# Side-chain swaps in an antibody Fv designed against a polyhydroxyalkanoic acid synthase

## The starting interface

The starting design is an antibody Fv set against two helical stretches and a loop of a polyhydroxyalkanoic acid synthase from unclassified Deltaproteobacteria. The target sequence may cover just one domain of the enzyme.

Target: MPTLSRERVHNMSLDKAKETVEGIVEDVRQTYPMLVSNVEWNRDRTSAKVTGKMFKGDFTVNDTKVSIVLNLSLLAKPFMGKVEKRIDDKLVEYFG

Starting design: VH: EVQLVESGGGLVKPGGSLKLSCAASGFTFDKYQMSWVRQTPEKRLEWVAMIIDDFGFTYYPDSVKGRFTISRDNAKNTLYLQMSSLRSEDTAMYYCARFNVRRGLQYWGQGTLVTVSA VL: DIQMTQSPASQSASLGESVTITCLASQTVGTYLAWYQQKPGKSPQLLIYAASKLADGVPSRFSGSGSGTKFSFKISSLQAEDFVSYYCQQNHGGRGTFGGGTKLEIK

Predicted starting complex, target first:
């Protein structure tokens, strides 16, 4: 499976960063409802698994960083460059 | 300034076809989701097509599914709505709008009138 | 599709009064709800997004509240230019259906 990984330093409080990641995950779910099958948060809401037929994604946040690891199916491979661009754009939109 | 300018409206007979265009400027067009929204003579607002980006994801309500096709040309900063099998209930002002799932329809064009009449 | 029921369809009020308009969604839309103003002969203009956040340049006499299925939009201290039409829209999942609208008329 093709894998895309991004990490971004943030200067937010952990609570604000968690809220921001929750917003990103929910906005993704609402933008691409046919692609996202499931969203599963850990108890303290510092990580989420976002899955669908064409991908498996892991979002994590700690005191200093937000991280995204995305595993794309072979069907999604031709779209990797566009996916990379969208992720980079979203990180800028939400984290500055 | 963000500008959206619709064109291509006019009078058409039932069963006919018409293609609307929306010229976009003042923003990075391919970064944004776009929508067509119509306003009927009764002043009801109805979304009729949404295009998320150039991945090819589009959405339509049942009332136009199979008859309307939204598309975009990112190189020309232009949004399109191909309408076919037109009916009298498709008579409306058609607006192009920039969509964001968080913000809704932040920018609207001035609209182009489509009249479907025998 | 998610049905949006907006009420009232029309409302009369005087300058300086307050009015409240409501929208009910047939299923939860979280806070993915917007409110628009439409002046005669013009396209709609965004006033409120994310159920309660003012769009840029919108006067503070406009406000929104609610989440899930029930939403309210309030105009405090009505001005002459406010006697126009208002619409809610759910922005959930790219299938953004509108309420039926409310025409606000001066008494």
């Amino acid at each position: 499976m093709p894998t895309l990984s991004r990490e971004r330093v943030h200067n937010m409080s952990l609570d604000k960063a968690k809220e921001t990641v929750e917003g990103i995950v929910e906005d993704v779910r609402q933008t691409y409802p046919m692609l996202v099958s499931n969203v599963e948060w850990n108890r303290d809401r510092t990580s989420a698994k976002v899955t669908g037929k064409m991908f498996k994604g892991d979002f994590t946040v700690n005191d200093t960083k937000v991280s995204i690891v995305l595993n794309l199916s072979l069907l999604a491979k031709p779209f990797m460059g566009k996916v990379e661009k969208r992720i980079d754009d979203k990180l800028v939109e939400y984290f500055g | 300034e963000v500008q959206l300018v619709e064109s291509g409206g006019g009078l058409v007979k039932p069963g006919g076809s018409l293609k609307l265009s929306c010229a976009a400027s003042g923003f990075t067009f391919d970064k944004y989701q776009m929508s067509w929204v119509r306003q009927t003579p009764e002043k009801r607002l109805e979304w009729v097509a949404m295009i998320i980006d150039d991945f090819g994801f589009t959405y339509y309500p049942d009332s136009v599914k199979g008859r309307f096709t939204i598309s975009r040309d990112n190189a020309k900063n232009t949004l399109y709505l191909q309408m076919s099998s037109l009916r009298s209930e498709d008579t409306a002002m058609y607006y192009c709008a920039r969509f964001n799932v968080r913000r809704g329809l932040q920018y609207w064009g001035q609209g182009t009138l489509v009249t479907v009449s025998a | 599709d998610i049905q949006m029921t907006q009420s009232p369809a029309s409302q009369s009020a005087s300058l300086g009064e307050s009015v409240t308009i409501t929208c009910l969604a047939s299923q939860t839309v979280g806070t993915y709800l917007a409110w628009y103003q439409q002046k005669p002969g013009k396209s709609p203009q965004l006033l409120i997004y994310a159920a309660s956040k003012l769009a840029d340049g919108v006067p503070s006499r406009f406000s929104g509240s609610g989440s899930g299925t029930k939403f309210s939009f309030k105009i405090s201290s009505l001005q002459a230019e406010d006697f126009v039409s208002y619409y809610c829209q759910q922005n959930h999942g790219g299938r953004g259906t509108f309420g039926g609208g409310t025409k606000l008329e001066i008494k």

Numbering is sequential along each chain, and antibody residues are marked heavy or light. All structures and binding effects here come from computer predictions, with nothing measured.

Light Y32, H92 and G93, together with heavy V101 and R102, meet the helix carrying target E26, D27 and Q30. Heavy I52, F57 and Y59 cover target T31 and the loop from target Y32 to L35. On the other helical stretch, heavy D53 and D54 form salt bridges with target R86, heavy D54 also pairs with target K82, and heavy F55 rests on target F79 and K82.

Each mutant is compared with the parent sequence, meaning the best design so far. Its swaps are carried forward only if it improves on that parent.

## Light positions 32 and 93, with heavy CDR1 and CDR2

Heavy Y59R + light Y32W is a much poorer predicted binder. In the parent, heavy Y59 hydrogen-bonds to the target T31 backbone and lies against target P33 and M34. Light Y32 lies along target E26, D27 and Q30, hydrogen-bonding to the aspartate's side chain and backbone. The mutant cannot be placed reliably, so its contacts are unknown and neither swap can be singled out.

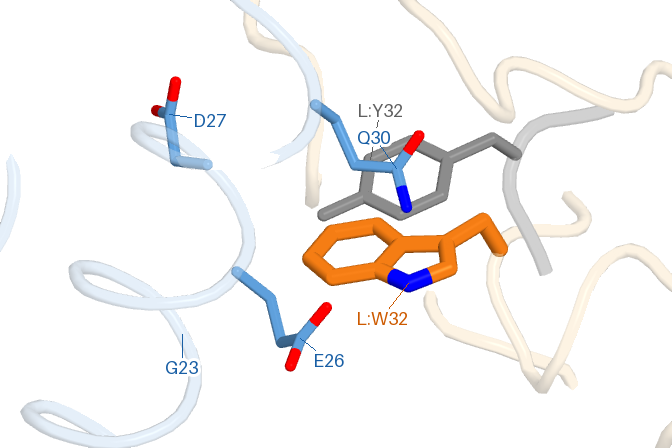
Light Y32W is shown beside target G23, E26, D27 and Q30, with the old side chain gray, the new one orange and target residues blue. Dashes in these pictures mark polar contacts in a single prediction; the description keeps to bonds found in a majority of the models.

Heavy Q33L + light G93Y is predicted to be deleterious. Heavy Q33 only grazes target T31, while light G93 reaches target Q30 through a backbone hydrogen bond. The swaps remove a polar group at one site and add a ring at the other, but the mutant's placement is too uncertain to show which matters.

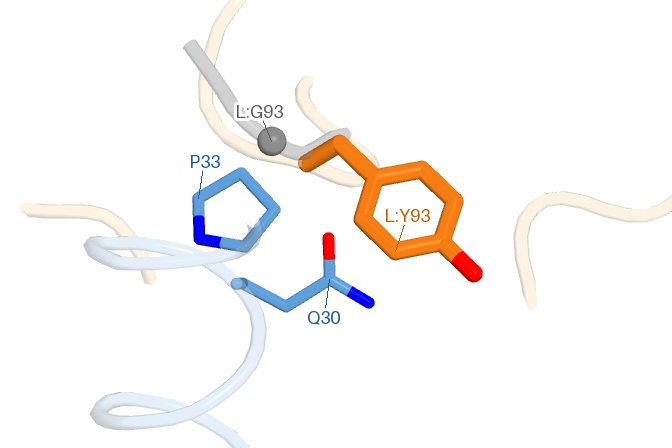
Light G93Y is shown with target Q30 and P33.

With heavy D54S + light Y32T, the modelled interface deteriorates sharply. Serine lacks the charge that pairs heavy D54 with target K82 and R86, and threonine is probably too short to replace the tyrosine along the target D27 helix. These are inferences from chemistry, as no dependable binding arrangement emerges.

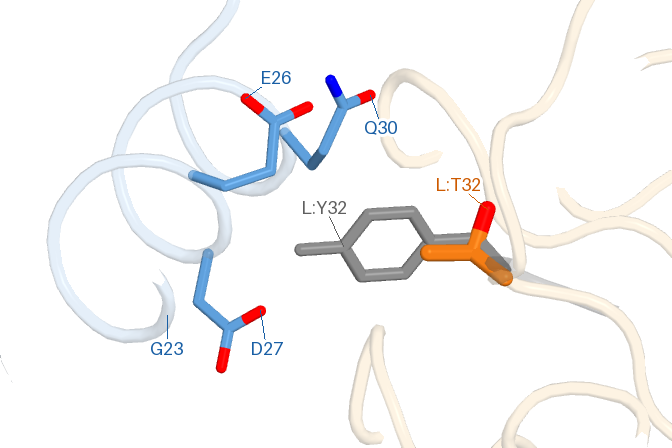
Light Y32T, laid onto the parent's pose, appears with target G23, E26, D27 and Q30.

The heavy Q33H + light G93L mutant is a poorer predicted binder. Histidine brings a ring to the slight contact with target T31, and leucine adds a side chain where glycine bonds to target Q30 by its backbone. The mutant's position is again unresolved, so contacts do not explain the decline.

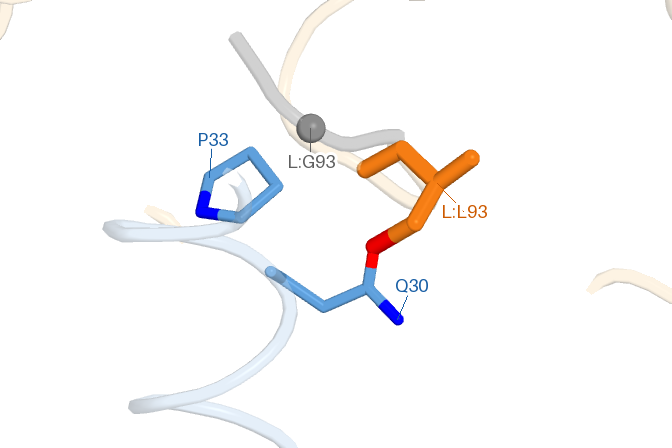
Light G93L is drawn next to target Q30 and P33.

Heavy F55Y + light Y32Q is predicted to be strongly deleterious, and the model finds no convincing fit. The heavy swap adds a hydroxyl to the ring lying on target F79 and K82. Glutamine at light 32 can still hydrogen-bond, but it lacks the flat surface that tyrosine lays along the helix. Either change could be costly.

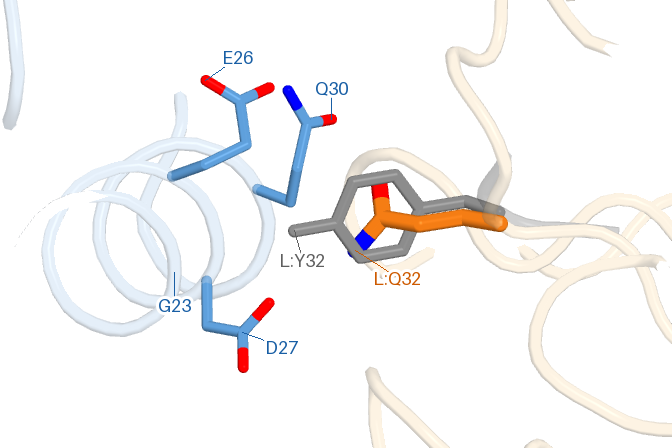
Light Y32Q is overlaid on the parent's pose near target G23, E26, D27 and Q30.

Heavy Y59F + light Y32T is also a far poorer predicted binder, with no trustworthy placement. Phenylalanine keeps the ring that meets target P33 and M34 but cannot hydrogen-bond to the target T31 backbone. Both mutants with threonine at light 32 fall steeply, which suggests that losing this ring matters, although the swap is never made alone. The starting design remains the parent sequence.

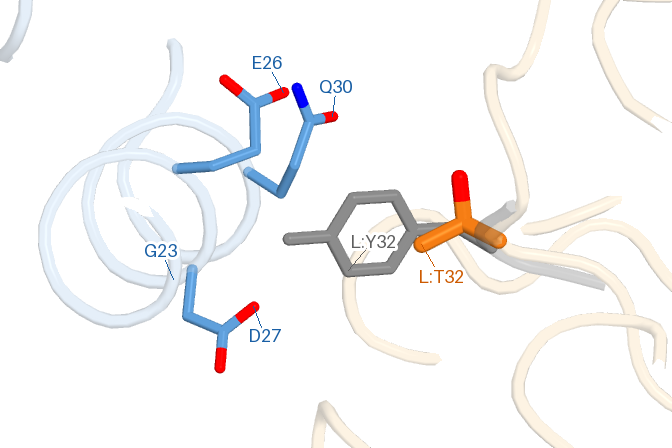
Light Y32T is superimposed on the parent's pose beside target G23, E26, D27 and Q30.

## Light CDR3 and the tip of heavy CDR2

With light G93L + light G96V, the modelled interface improves. Light L93 keeps the backbone hydrogen bond to target Q30 and adds side-chain packing against target Q30 and P33. Light V96, like the glycine it replaces, has no lasting target contact. Elsewhere, heavy F57 gains contact with target M34, while light H92 stops packing on target Q30 and light Y32 loses its bond to the target D27 backbone.

Leucine against proline is a plausible nonpolar gain. However, the same leucine accompanies a decline when paired with heavy Q33H, so its partner swap evidently matters. This mutant becomes the parent sequence.

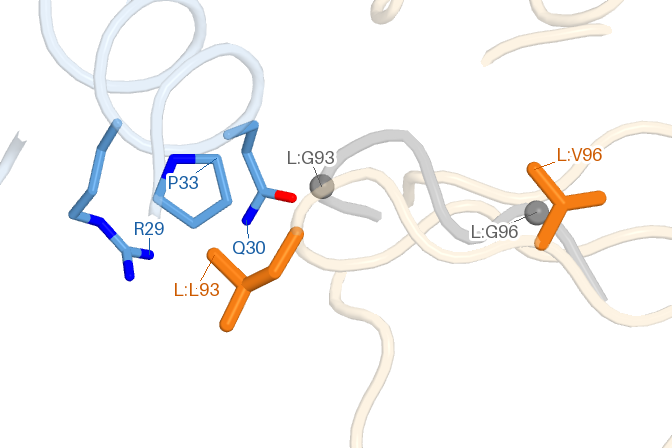
Light G93L + light G96V is shown with target R29, Q30 and P33.

Heavy D53K + heavy F55Y is a much poorer predicted binder. In the parent, heavy D53 hydrogen-bonds to target Y32 and forms a salt bridge with target R86, while heavy F55 lies against target F79, K82 and R86. The mutant has no reliable placement. Lysine facing arginine would be expected to repel, but heavy F55Y now appears in two steep declines and may share the responsibility.

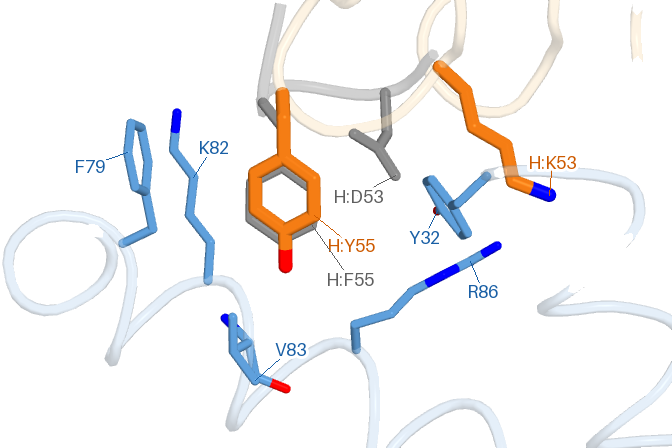
Heavy F55Y + heavy D53K appears among target Y32, F79, K82, V83 and R86.

Heavy D54Q + light H92L is predicted to be deleterious. Glutamine gives up the salt bridge to target R86 and the packing on target K82, merely brushing both. Light 92 hardly reaches target Q30 before or after the swap. Heavy F55 also leaves target F79, and both heavy R102 and light Y32 lose their polar links to target D27. The cost may therefore be spread across the interface.

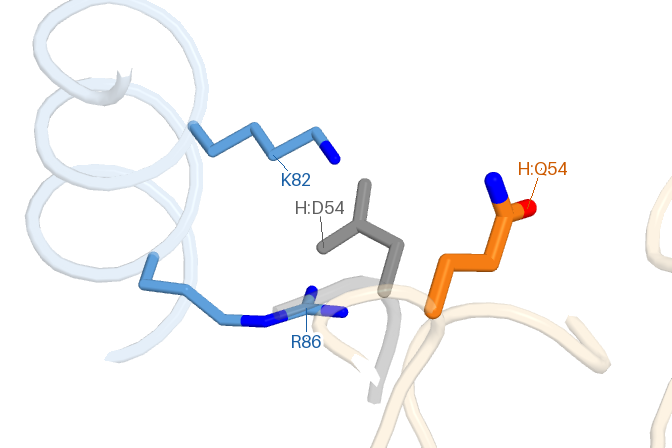
Heavy D54Q is drawn with target K82 and R86.

## Heavy CDR2, heavy CDR3 and nearby positions

Heavy Y59H + heavy R102T leaves the modelled interface about the same. Histidine loses the bond to the target T31 backbone and only skims target P33 and M34. Threonine gives up the arginine's salt bridge to target D27 and its packing on target Y94. Heavy I52 picks up target M34, and light Y32 moves its hydrogen bond from target D27 to E26. The lost contacts appear dispensable or replaceable.

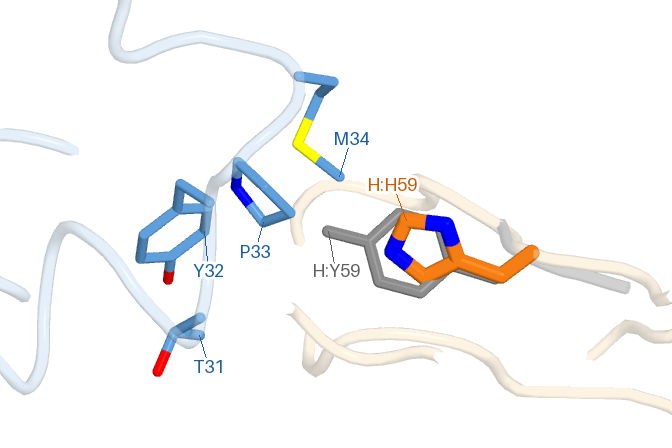
Heavy Y59H is shown beside target T31, Y32, P33 and M34.

Heavy Q33F + heavy F57L is predicted to be neutral. Heavy F33 packs against target T31 and R86, where glutamine made little contact. The smaller heavy L57 keeps target Y32 and L35 but lets go of M34. Heavy D53 loses its salt bridge to target R86, while heavy D30 gains one to target K85, so gains and losses may cancel.

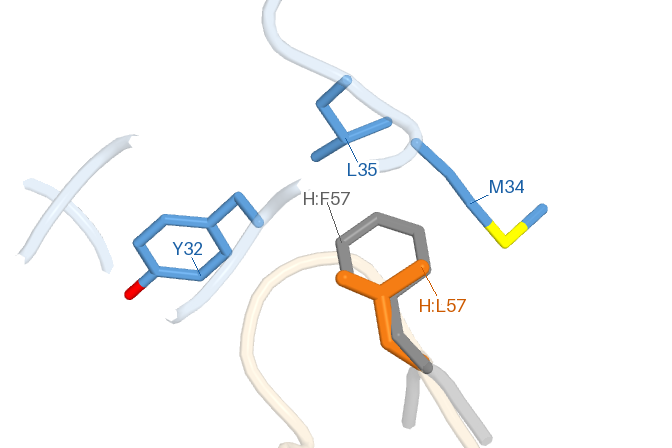
Heavy F57L is shown with target Y32, M34 and L35.

The modelled interface deteriorates with heavy I52Y + heavy V101K. Tyrosine loses the isoleucine's close fit against target T31 and Y32. Lysine retains the valine's packing on target D27 and Q30, adding a salt bridge to target D27 and a hydrogen bond to target T31. It also comes close to the positively charged target K90. That repulsion, perhaps with the looser fit at heavy 52, may outweigh the new bonds.

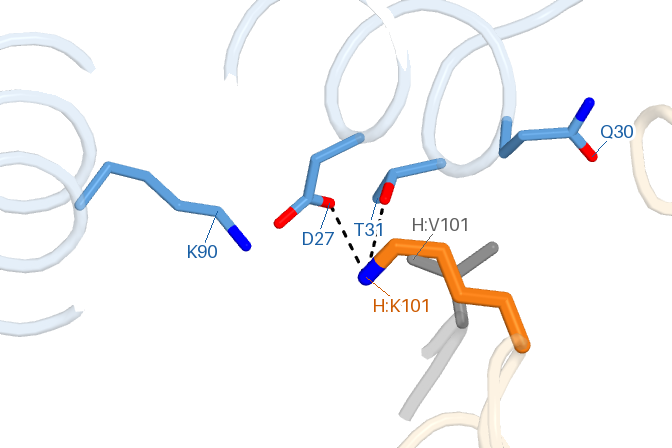
Heavy V101K appears among target D27, Q30, T31 and K90.

Heavy I52F + heavy Y59W is neither a better nor a poorer predicted binder. Phenylalanine only grazes target T31, and tryptophan keeps none of the tyrosine's contacts with target T31, P33 and M34. Heavy F55 shifts from target K82 and R86 to L35. Larger rings bring no extra packing at these two positions, and the contacts do not explain why the losses cost so little.

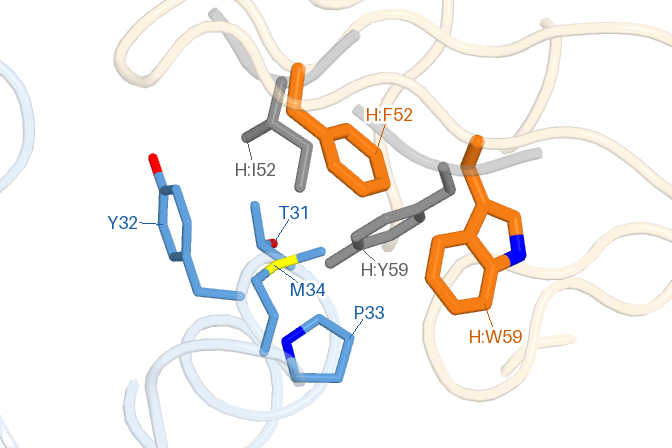
Heavy Y59W + heavy I52F is drawn with target T31, Y32, P33 and M34.

For heavy V101I + light Y32W, the prediction is essentially unchanged. Isoleucine sits on target D27 and Q30 as valine does. Tryptophan preserves the packing on target E26 and Q30 without the hydrogen bond to target D27, suggesting that the ring matters more than the hydroxyl. Its steep earlier decline may thus reflect heavy Y59R or the different parent.

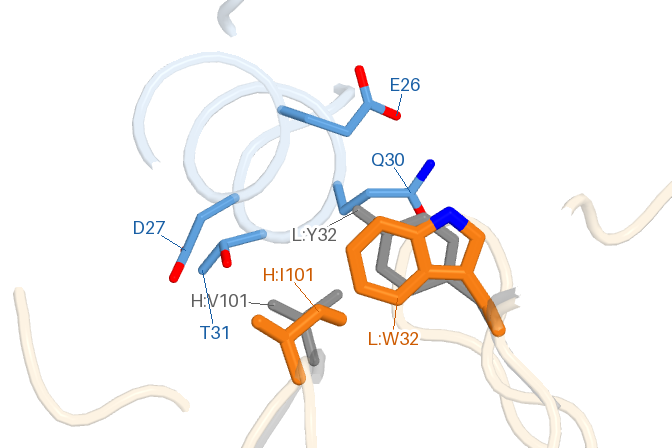
Light Y32W + heavy V101I is shown with target E26, D27, Q30 and T31.

## Heavy CDR1, heavy position 54 and light CDR3

Heavy D30S + heavy Q33N is predicted to be neutral. In this parent heavy D30 scarcely reaches target R86, and serine makes no steady contact. Asparagine brushes target T31 much as glutamine does. Shortening these marginal side chains seems to remove little.

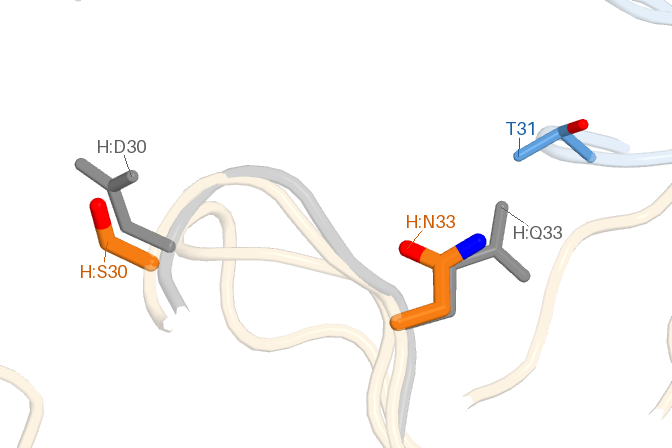
Heavy D30S + heavy Q33N is shown near target T31.

With heavy D54T + light L93Y, the modelled interface holds level. Threonine forfeits the salt bridge to target R86 and the packing on target K82. Tyrosine keeps the leucine's contacts with target Q30 and P33 and extends to target R29, where it packs and hydrogen-bonds. One swap may offset the other, though neither is isolated. The light G93L + light G96V design is still the parent sequence.

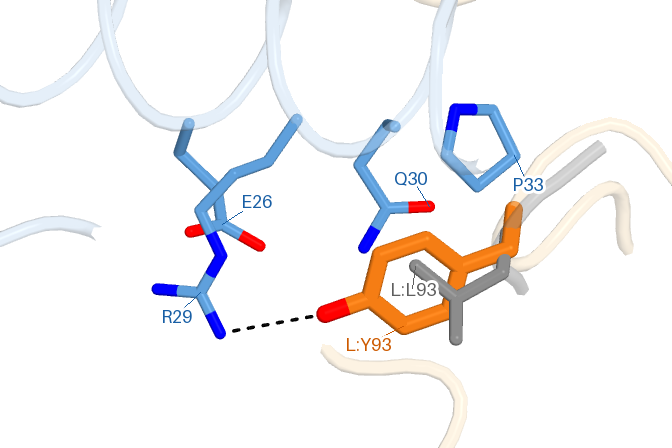
Light L93Y is drawn beside target E26, R29, Q30 and P33.

Heavy K31E + light G94N is a better predicted binder. Heavy K31 rests on target D89, whereas glutamate forms a salt bridge with target K85, despite staying near the like charge of target D89. Light G94 barely meets target Q30, while asparagine hydrogen-bonds to the target T31 backbone. Nearby, heavy D54 takes over the bond to target Y32 from heavy D53, heavy F55 moves from target K82 and R86 to L35, and light Y32 regains the target D27 backbone. Either new polar link could contribute to the gain, and both swaps are kept.

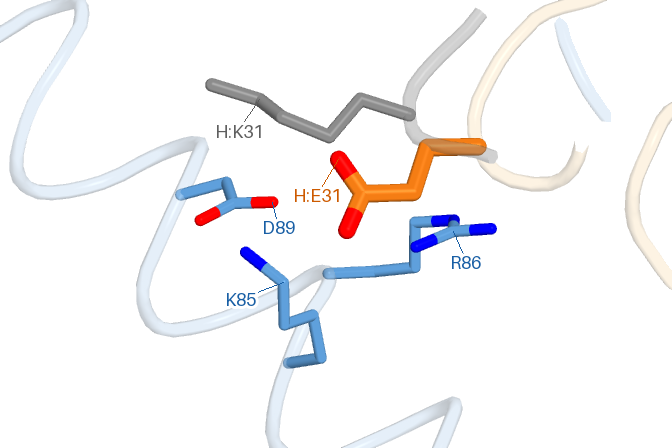
Heavy K31E is shown with target K85, R86 and D89.

## What the target wants from a binder

The best design overall carries heavy K31E + light G93L + light G94N + light G96V. It is a far better predicted binder than the starting design, although its modelled interface is only moderately confident.

Final design: VH: EVQLVESGGGLVKPGGSLKLSCAASGFTFDEYQMSWVRQTPEKRLEWVAMIIDDFGFTYYPDSVKGRFTISRDNAKNTLYLQMSSLRSEDTAMYYCARFNVRRGLQYWGQGTLVTVSA VL: DIQMTQSPASQSASLGESVTITCLASQTVGTYLAWYQQKPGKSPQLLIYAASKLADGVPSRFSGSGSGTKFSFKISSLQAEDFVSYYCQQNHLNRVTFGGGTKLEIK

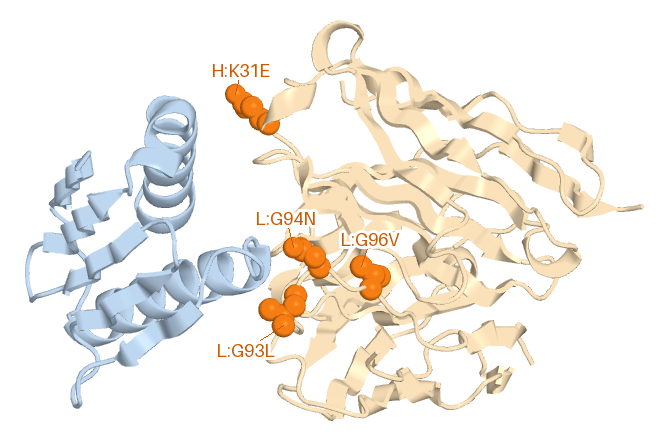
The whole final complex shows the target in pale blue, the binder in pale orange and the side chains that differ from the start as orange spheres.

The predictions favor acidic side chains opposite the basic patch of target K82, K85 and R86, supplied here by heavy E31, D53 and D54. Beside that patch, they favor nonpolar residues at heavy 55 and 57 to cover target M34, L35 and F79.

Along target E26, D27 and Q30, the predictions favor an aromatic ring at light 32 and valine or isoleucine at heavy 101. Light H92 hydrogen-bonds to target Q30, light L93 packs on target Q30 and P33, and light N94 reaches the target T31 backbone. Light V96 accompanies a gain without a steady contact of its own. Heavy 30, 52, 59 and 102 each tolerate at least one replacement.

The swaps to avoid, on these predictions, are nonaromatic residues at light 32, tyrosine at heavy 55, and lysine at heavy 53 or 101, close to the target's own positive charges. Removing the charge at heavy 54 never accompanies a gain. Because every swap is made with a partner, each of these single-position preferences remains an inference.